The target was a bacterial methylated-DNA--protein-cysteine methyltransferase.

Target sequence: MKILHIDSKIGGLEIIEESDFITNLSFLRYKELIKNDCTPLLKETKRQIDAYFEGKLKVFDLPLKLDGSDFRIKVLKALQEIPYGEVVSYKDIALKIGNEKASRAVGMANNKNKIPIIIPCHRVIGKSGKLVGYGGGLDIKTYLLNMEQYYLGLQPQ

Starting minibinder sequence: SIKELMKRLAEILEEQSKVYGADAREAVKLAAEIAKEAIEEGLDPEEARRELIAGYREVLEEFREKGMSEDAAQYSYGNFIFNLDIYLDENQ

This is the structural model for those sequences.
Amino acid sequence: MKILHIDSKIGGLEIIEESDFITNLSFLRYKELIKNDCTPLLKETKRQIDAYFEGKLKVFDLPLKLDGSDFRIKVLKALQEIPYGEVVSYKDIALKIGNEKASRAVGMANNKNKIPIIIPCHRVIGKSGKLVGYGGGLDIKTYLLNMEQYYLGLQPQ
Amino acid sequence: SIKELMKRLAEILEEQSKVYGADAREAVKLAAEIAKEAIEEGLDPEEARRELIAGYREVLEEFREKGMSEDAAQYSYGNFIFNLDIYLDENQ
């Protein structure tokens, strides 16, 4: 297990690599940045995250290990297909995975995403456009959504 | 004063936090005014960012004590920090 701490506009990020795959991204908030492992994959991950926050990268290309039930993995894969600067509802994701009645379960799977940002769970919003539930907090979700709109030349929200 | 501008911004963003896609132009303008006043008081951009984030957090704590929801406070905080970052980056 290899761990790297990255500084960002939204605070510290913890990246975990296992067996040549990214397995986790966590929000450190005010925690001290102390982990400094160095691998080719962690270095490339940092490069992509830095480029994302600069508006220069809109699609991540990294080897990820997804864990969980078949349902959870389907949700995470559907999240990866949401284009930069776009938002969808939990129902849209439920329809996409062939289970239109599963909107609440999609919301739960979305909130338990172990690799936020890279898997864009922040791009899922509630019914009628409400900003609801985010594992990293609504402040981070709001920042990321506004940033993506800004770099696409859209109005801040 | 900066604190008065922050309170006005927090009021606007509390209302706007109910729906993604609300017109945020006044919030962007207020965040810019707040940042501009900090720079005019002699803070460099890094100092301004640190002090303004701390100050805005205090304002939101006051609003939370008066009934603002946690969701609205988090929305307001994320919105402010983003608009502050854009202003400071554009005015380097």

All the structures and binding effects described here were computed, and none was measured.

## Mutant 1: Ala24Gln

We begin in binder helix 2, where Ala24Gln was predicted to stabilize the complex. Alanine had made no steady contact, whereas the longer glutamine reached Gln155 in the target's C-terminal tail, and binder Val28 settled against target Gln157. The extra reach probably helped this helix engage the tail. This mutant replaced the start as the reference, the best design so far, on which further substitutions were made.

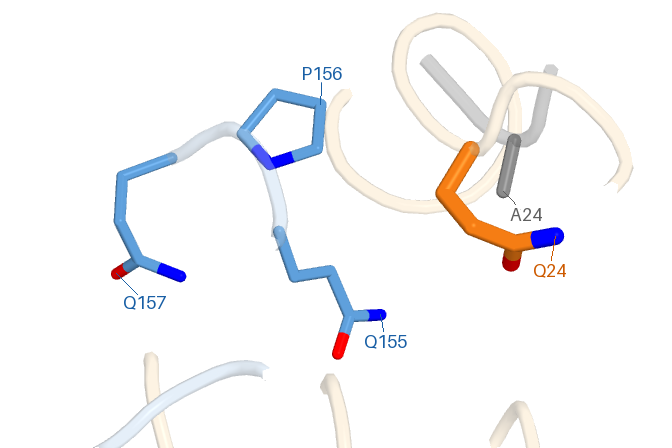
Ala24Gln is shown near target Gln155, Pro156 and Gln157, with the old side chain gray, the new one orange and target residues blue. These views use one predicted model apiece and draw its polar contacts as dashes; only those that persist from model to model count as bonds in the text.

## Mutant 2: Val19Asn

Val19Asn, in the binder loop before helix 2, left predicted stability about the same. Valine only grazed target Ser128 and Gly129, and so did asparagine. With so little contact, it apparently mattered little whether the side chain was greasy or polar. The reference kept valine.

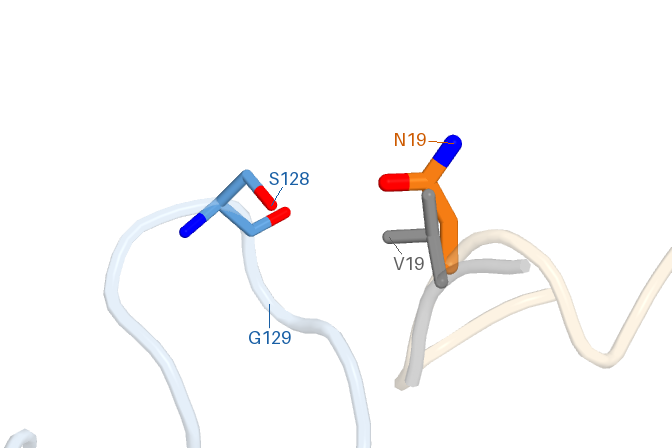
Val19Asn is shown beside target Ser128 and Gly129.

## Mutant 3: Asn83Tyr

In binder helix 4, Asn83Tyr was predicted to destabilize the complex greatly, and it was dropped. Asparagine had brushed target Gln155, while tyrosine lay against target Pro156. Other contacts shifted too: binder Arg25 and Val28 lost their hold on the tail, binder Gln24 met target Pro156 and Gln157, and binder Asn79 met target Thr142. The bulky ring may have forced a poorer arrangement of the tail, though the contacts alone did not explain so large a loss.

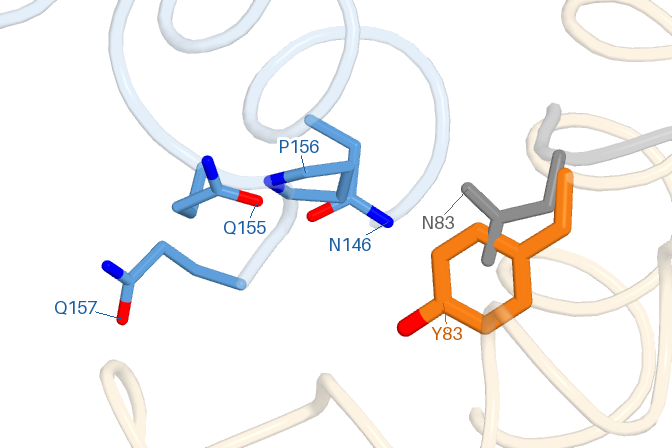
Asn83Tyr is shown with target Asn146, Gln155, Pro156 and Gln157.

## Mutant 4: Ile86Pro

Ile86Pro, farther along helix 4, brought a large predicted destabilization. Isoleucine had rested on target Tyr150, but with proline the binder could no longer be placed reliably. Proline lacks the backbone amide hydrogen that a helix uses for hydrogen bonding, so it probably distorted the helix carrying most of the interface. Isoleucine stayed.

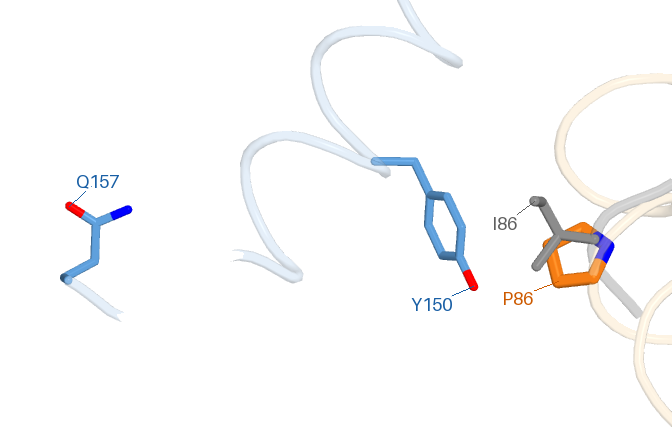
Ile86Pro is shown near target Tyr150 and Gln157.

## Mutant 5: Gly78Val

Next came Gly78Val in helix 4, which was predicted to destabilize the complex severely. Glycine had made only glancing contact with target Asp139, Thr142 and Tyr143, and the mutant had no dependable binding arrangement. Why would such light contact matter? Having no side chain probably let this helix lie close against the target's, with no room for a branched valine. The reference was unchanged.

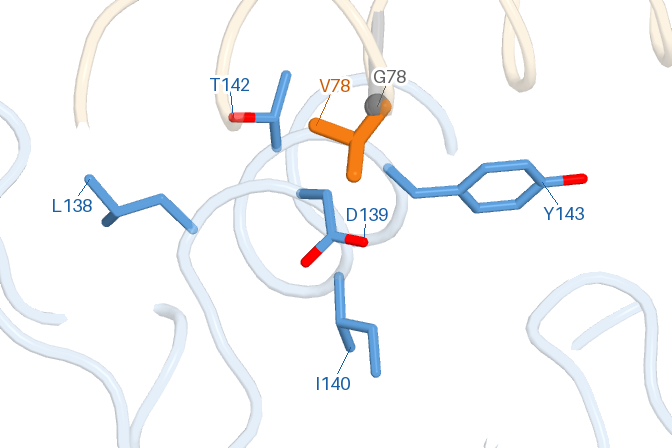
Gly78Val is laid onto the reference pose, near target Asp139, Thr142 and Tyr143.

## Mutant 6: Arg25Val and Gly78Ile

Together, Arg25Val in helix 2 and Gly78Ile in helix 4 were predicted to destabilize the complex strongly, and neither was kept. Binder Arg25 had leaned on target Pro156, and Gly78 had faced the target helix, but the mutant's position on the target was uncertain. Crowding at position 78 would fit the earlier valine result, although a cost from losing the arginine could not be excluded.

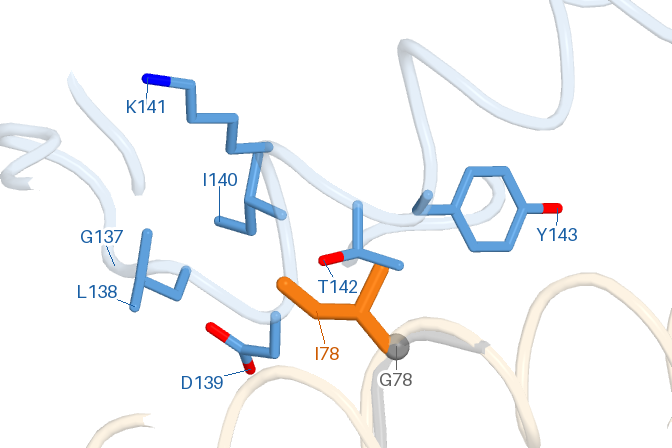
Gly78Ile is overlaid on the reference pose, beside target residues Gly137 through Tyr143.

## Mutant 7: Arg49His

With Arg49His in binder helix 3, the complex was predicted to be about as stable as before. Arginine had donated a hydrogen bond to the backbone of target Lys9, whereas the shorter histidine made no lasting contact. That bond seemed to contribute little, perhaps because water could take its place. The reference retained arginine.

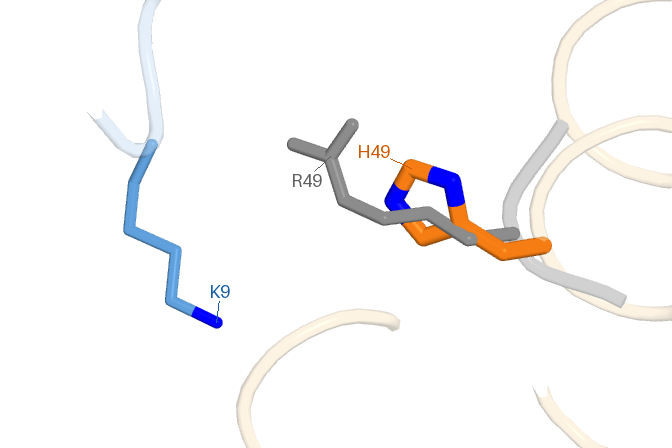
Arg49His is shown with target Lys9.

## Mutant 8: Ile86Val

Ile86Val in helix 4 made no appreciable difference to predicted stability and was not adopted. Valine, one carbon smaller, still lay against target Tyr150. Set beside the proline result, this suggested that the position needed an intact helix more than an exact side-chain size.

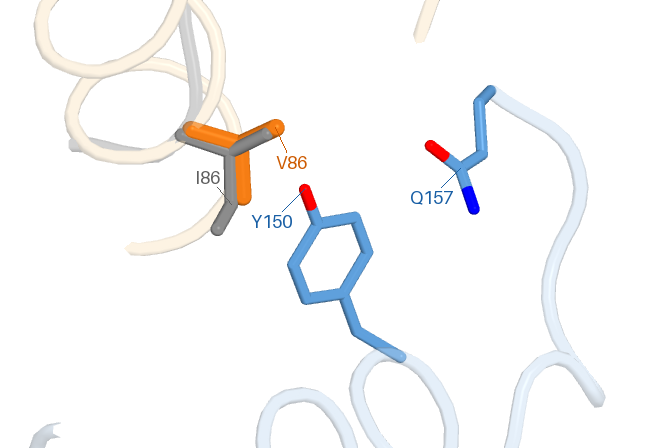
Ile86Val is shown beside target Tyr150 and Gln157.

## Mutant 9: Ala32Arg and Tyr77Leu

Pairing Ala32Arg in helix 2 with Tyr77Leu in helix 4 was predicted to stabilize the complex, and both entered the reference. Where alanine had no steady partner, arginine lay along target Gln157 and hydrogen-bonded to its backbone. Binder Gln24 also gained contact with target Pro156. Leucine, meanwhile, only skimmed target Asp139, on which tyrosine had rested. A better grip on the tail was a plausible cause, but neither substitution was tested alone.

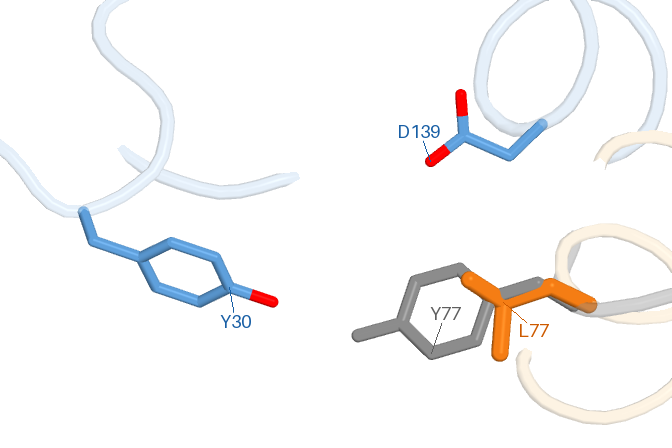
Tyr77Leu is shown with target Tyr30 and Asp139.

## Mutant 10: Lys18Gln

Back in the binder loop, the prediction for Lys18Gln was a stabilized complex. Lysine had scarcely met target Lys130. Glutamine nestled against it, and a backbone-to-backbone hydrogen bond formed with target Leu131. Binder Tyr20 also gained packing and a hydrogen bond with target Gln149, although binder Gln24 let go of target Pro156. Removing a positive charge beside another probably allowed the loops to draw together. This mutant became the reference.

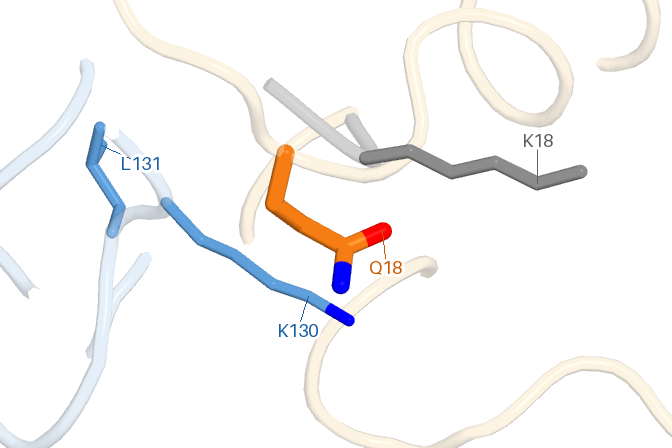
Lys18Gln is shown beside target Lys130 and Leu131.

## Mutant 11: Phe82Glu

Phe82Glu, in the middle of helix 4, was predicted to destabilize the complex sharply. The phenylalanine ring had sat among target Tyr143, Asn146, Met147 and Tyr150, and with glutamate no trustworthy bound structure emerged. The likely reason was that a largely nonpolar pocket lost its ring and was offered a charge, which is costly to take out of water. Phenylalanine remained.

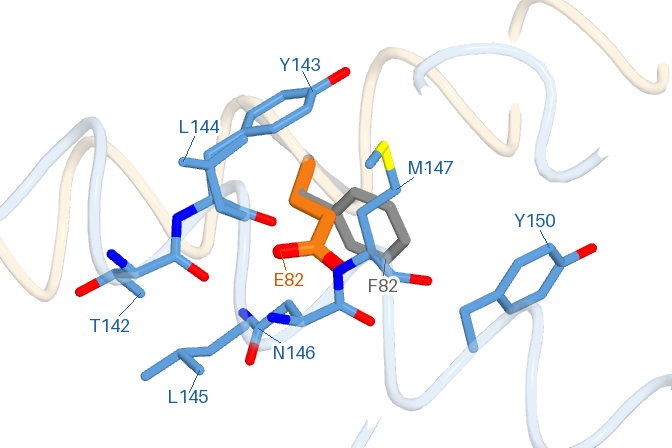
Phe82Glu is laid onto the reference pose, among target Tyr143, Asn146, Met147 and Tyr150.

## Mutant 12: Val19Ile and Gln74Arg

Combining Val19Ile in the loop with Gln74Arg in helix 4 left predicted stability essentially level, so the reference stood. Isoleucine made fuller contact with target Lys130. Arginine preserved the packing against target Leu138 and Asp139, but traded a hydrogen bond to the Leu138 backbone for a salt bridge with Asp139. It also approached the positive charge of target Arg29, so gains and costs may have cancelled.

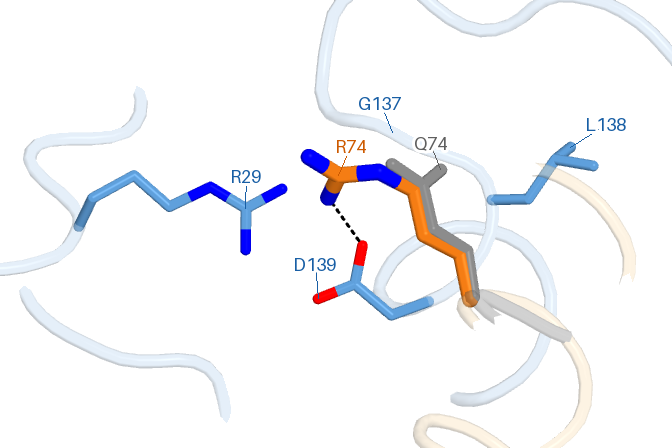
Gln74Arg is shown with target Arg29, Gly137, Leu138 and Asp139.

## Mutant 13: Gln18Lys and Val19Ile

The loop substitutions Gln18Lys and Val19Ile were together predicted to destabilize the complex and were set aside. The backbone hydrogen bond to target Leu131 disappeared, contact with target Lys130 faded, and binder Tyr20 parted from target Gln149. Isoleucine merely brushed target Ser128 and Gly129. Because this largely reversed what Lys18Gln had done alone, the returning lysine was the likelier cause.

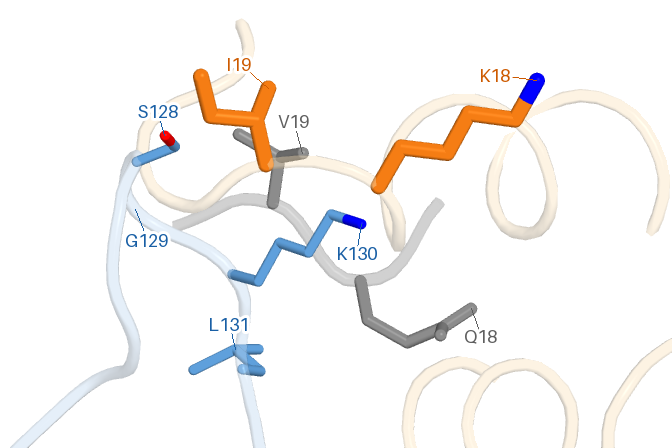
Gln18Lys and Val19Ile are shown along target residues Ser128 through Leu131.

## Mutant 14: Ile86Val and Glu90Met

Near the end of helix 4, Ile86Val with Glu90Met was predicted neither to stabilize nor to destabilize the complex appreciably. Valine stayed against target Tyr150, while methionine gave up glutamate's hydrogen bond to that residue and only grazed it and target Gln157. Elsewhere, binder Val28 and Arg32 picked up tail contacts, and binder Leu77 lost the packing it made on target Asp139 in the reference. The hydrogen bond was apparently dispensable or compensated. Neither substitution went forward.

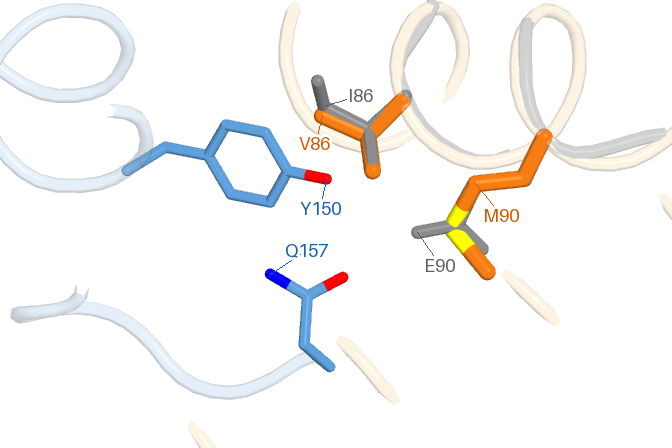
Ile86Val and Glu90Met are shown near target Tyr150 and Gln157.

## Mutant 15: Leu77Phe and Ile81Met

Predicted stability hardly moved with Leu77Phe and Ile81Met, both in helix 4. Phenylalanine touched target Asp139 more lightly than leucine had, and methionine took over isoleucine's contact with target Tyr143. These exchanges of one nonpolar group for another seemed to offer nothing new, and the reference held.

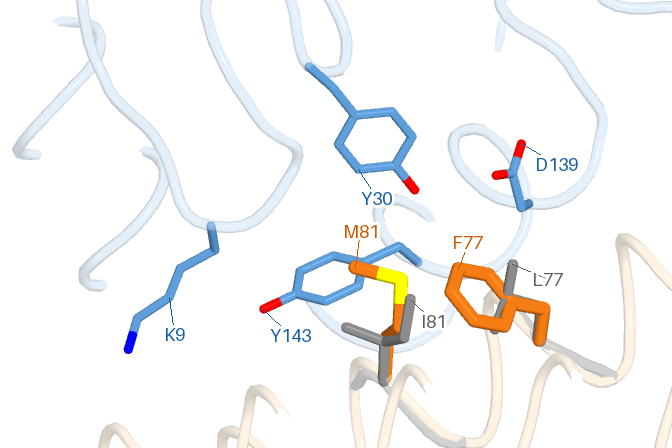
Leu77Phe and Ile81Met are shown with target Lys9, Tyr30, Asp139 and Tyr143.

## Mutant 16: Tyr20His

In the binder loop, Tyr20His was predicted to be roughly neutral. Histidine kept the backbone hydrogen bond with target Gly129 and the packing against target Val87 and Gln149. It lost the hydrogen bond to Gln149 and the contacts with target Ile125, Leu131 and Leu145. The contacts did not explain why this cost so little, though a smaller ring on the same backbone anchor may have sufficed. Tyrosine was retained.

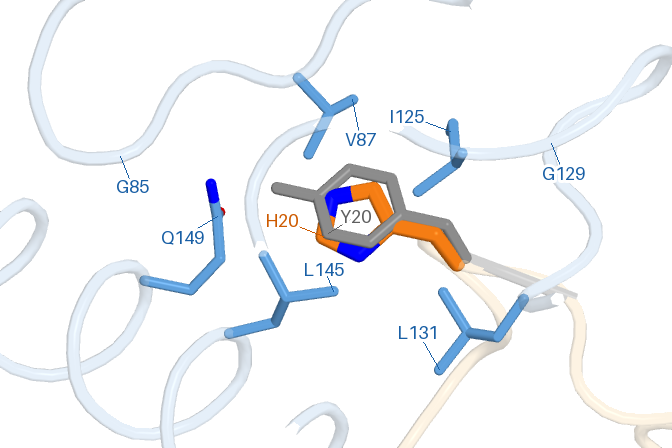
Tyr20His is shown among target Val87, Ile125, Gly129, Leu131, Leu145 and Gln149.

## Mutant 17: Ile81Met

On its own, Ile81Met in helix 4 roughly matched the reference in predicted stability and was not kept. Both side chains lay against target Tyr143, suggesting that its ring accepted a branched or a flexible nonpolar partner about equally well.

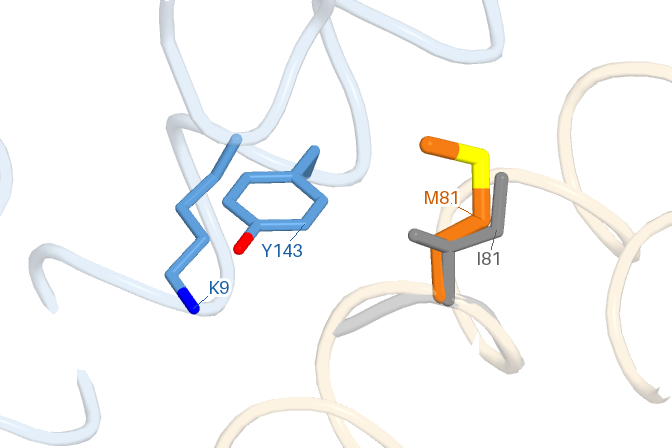
Ile81Met is shown near target Lys9 and Tyr143.

## Mutant 18: Leu77Lys

Leu77Lys in helix 4 produced no clear change in predicted stability. Lysine maintained contact with target Asp139 and added a salt bridge to it, but also came near target Arg29, while binder Tyr20 slipped off target Leu131. As with arginine at position 74, nearby repulsion may have offset the attraction. Leucine stayed.

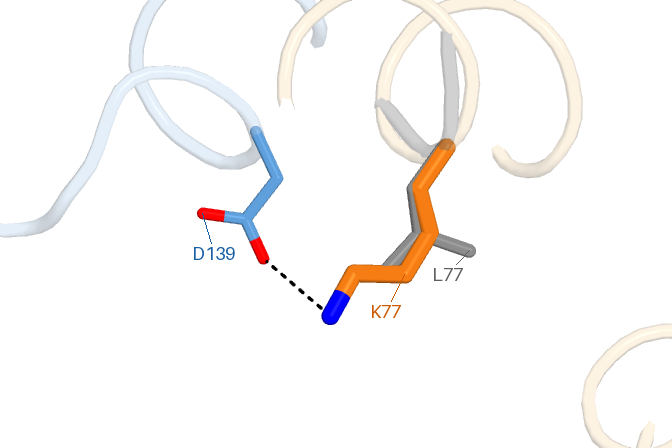
Leu77Lys is shown beside target Asp139.

## What this target wants from a binder

The best design overall was mutant 10, carrying Lys18Gln, Ala24Gln, Ala32Arg and Tyr77Leu. Together these were predicted to stabilize the complex greatly relative to the start, and the interface was modelled with confidence.

Final sequence: SIKELMKRLAEILEEQSQVYGADQREAVKLAREIAKEAIEEGLDPEEARRELIAGYREVLEEFREKGMSEDAAQYSLGNFIFNLDIYLDENQ

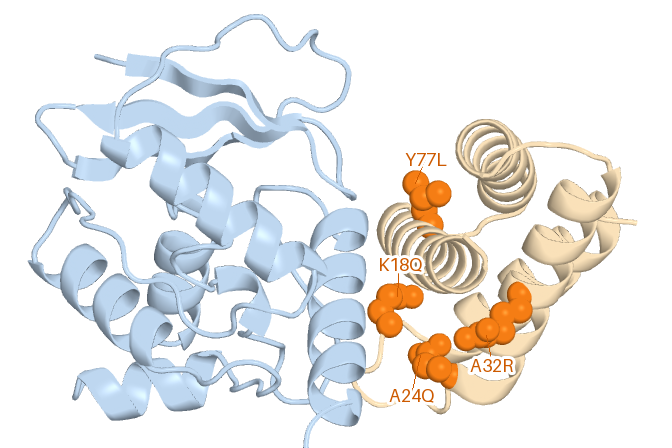
The whole final complex is shown with the target pale blue, the binder pale orange and the side chains that differ from the start as orange spheres.

The predictions favored an unbroken helix 4 lying along the target from Leu138 to Tyr150. On that binder helix, they favored glycine at position 78, an aromatic ring at 82, and moderately sized nonpolar side chains at 81 and 86, facing target Tyr143 and Tyr150. Binder Asp71, Tyr75, Asp85 and Asp89 also made contacts but were never varied.

In the binder loop, the predictions favored neutral glutamine over lysine at 18, with backbone hydrogen bonds from positions 18 and 20 to target Leu131 and Gly129. Either tyrosine or histidine served at 20. Long polar side chains at binder positions 24 and 32 accompanied predicted gains, although Arg32 was never isolated and their tail contacts did not persist in the final model.

The choices to avoid, by these predictions, were a branched side chain at binder position 78, a negative charge at 82, a bulky ring at 83 and proline at 86. Positive charges placed near target Asp139, with target Arg29 close by, brought no net predicted benefit.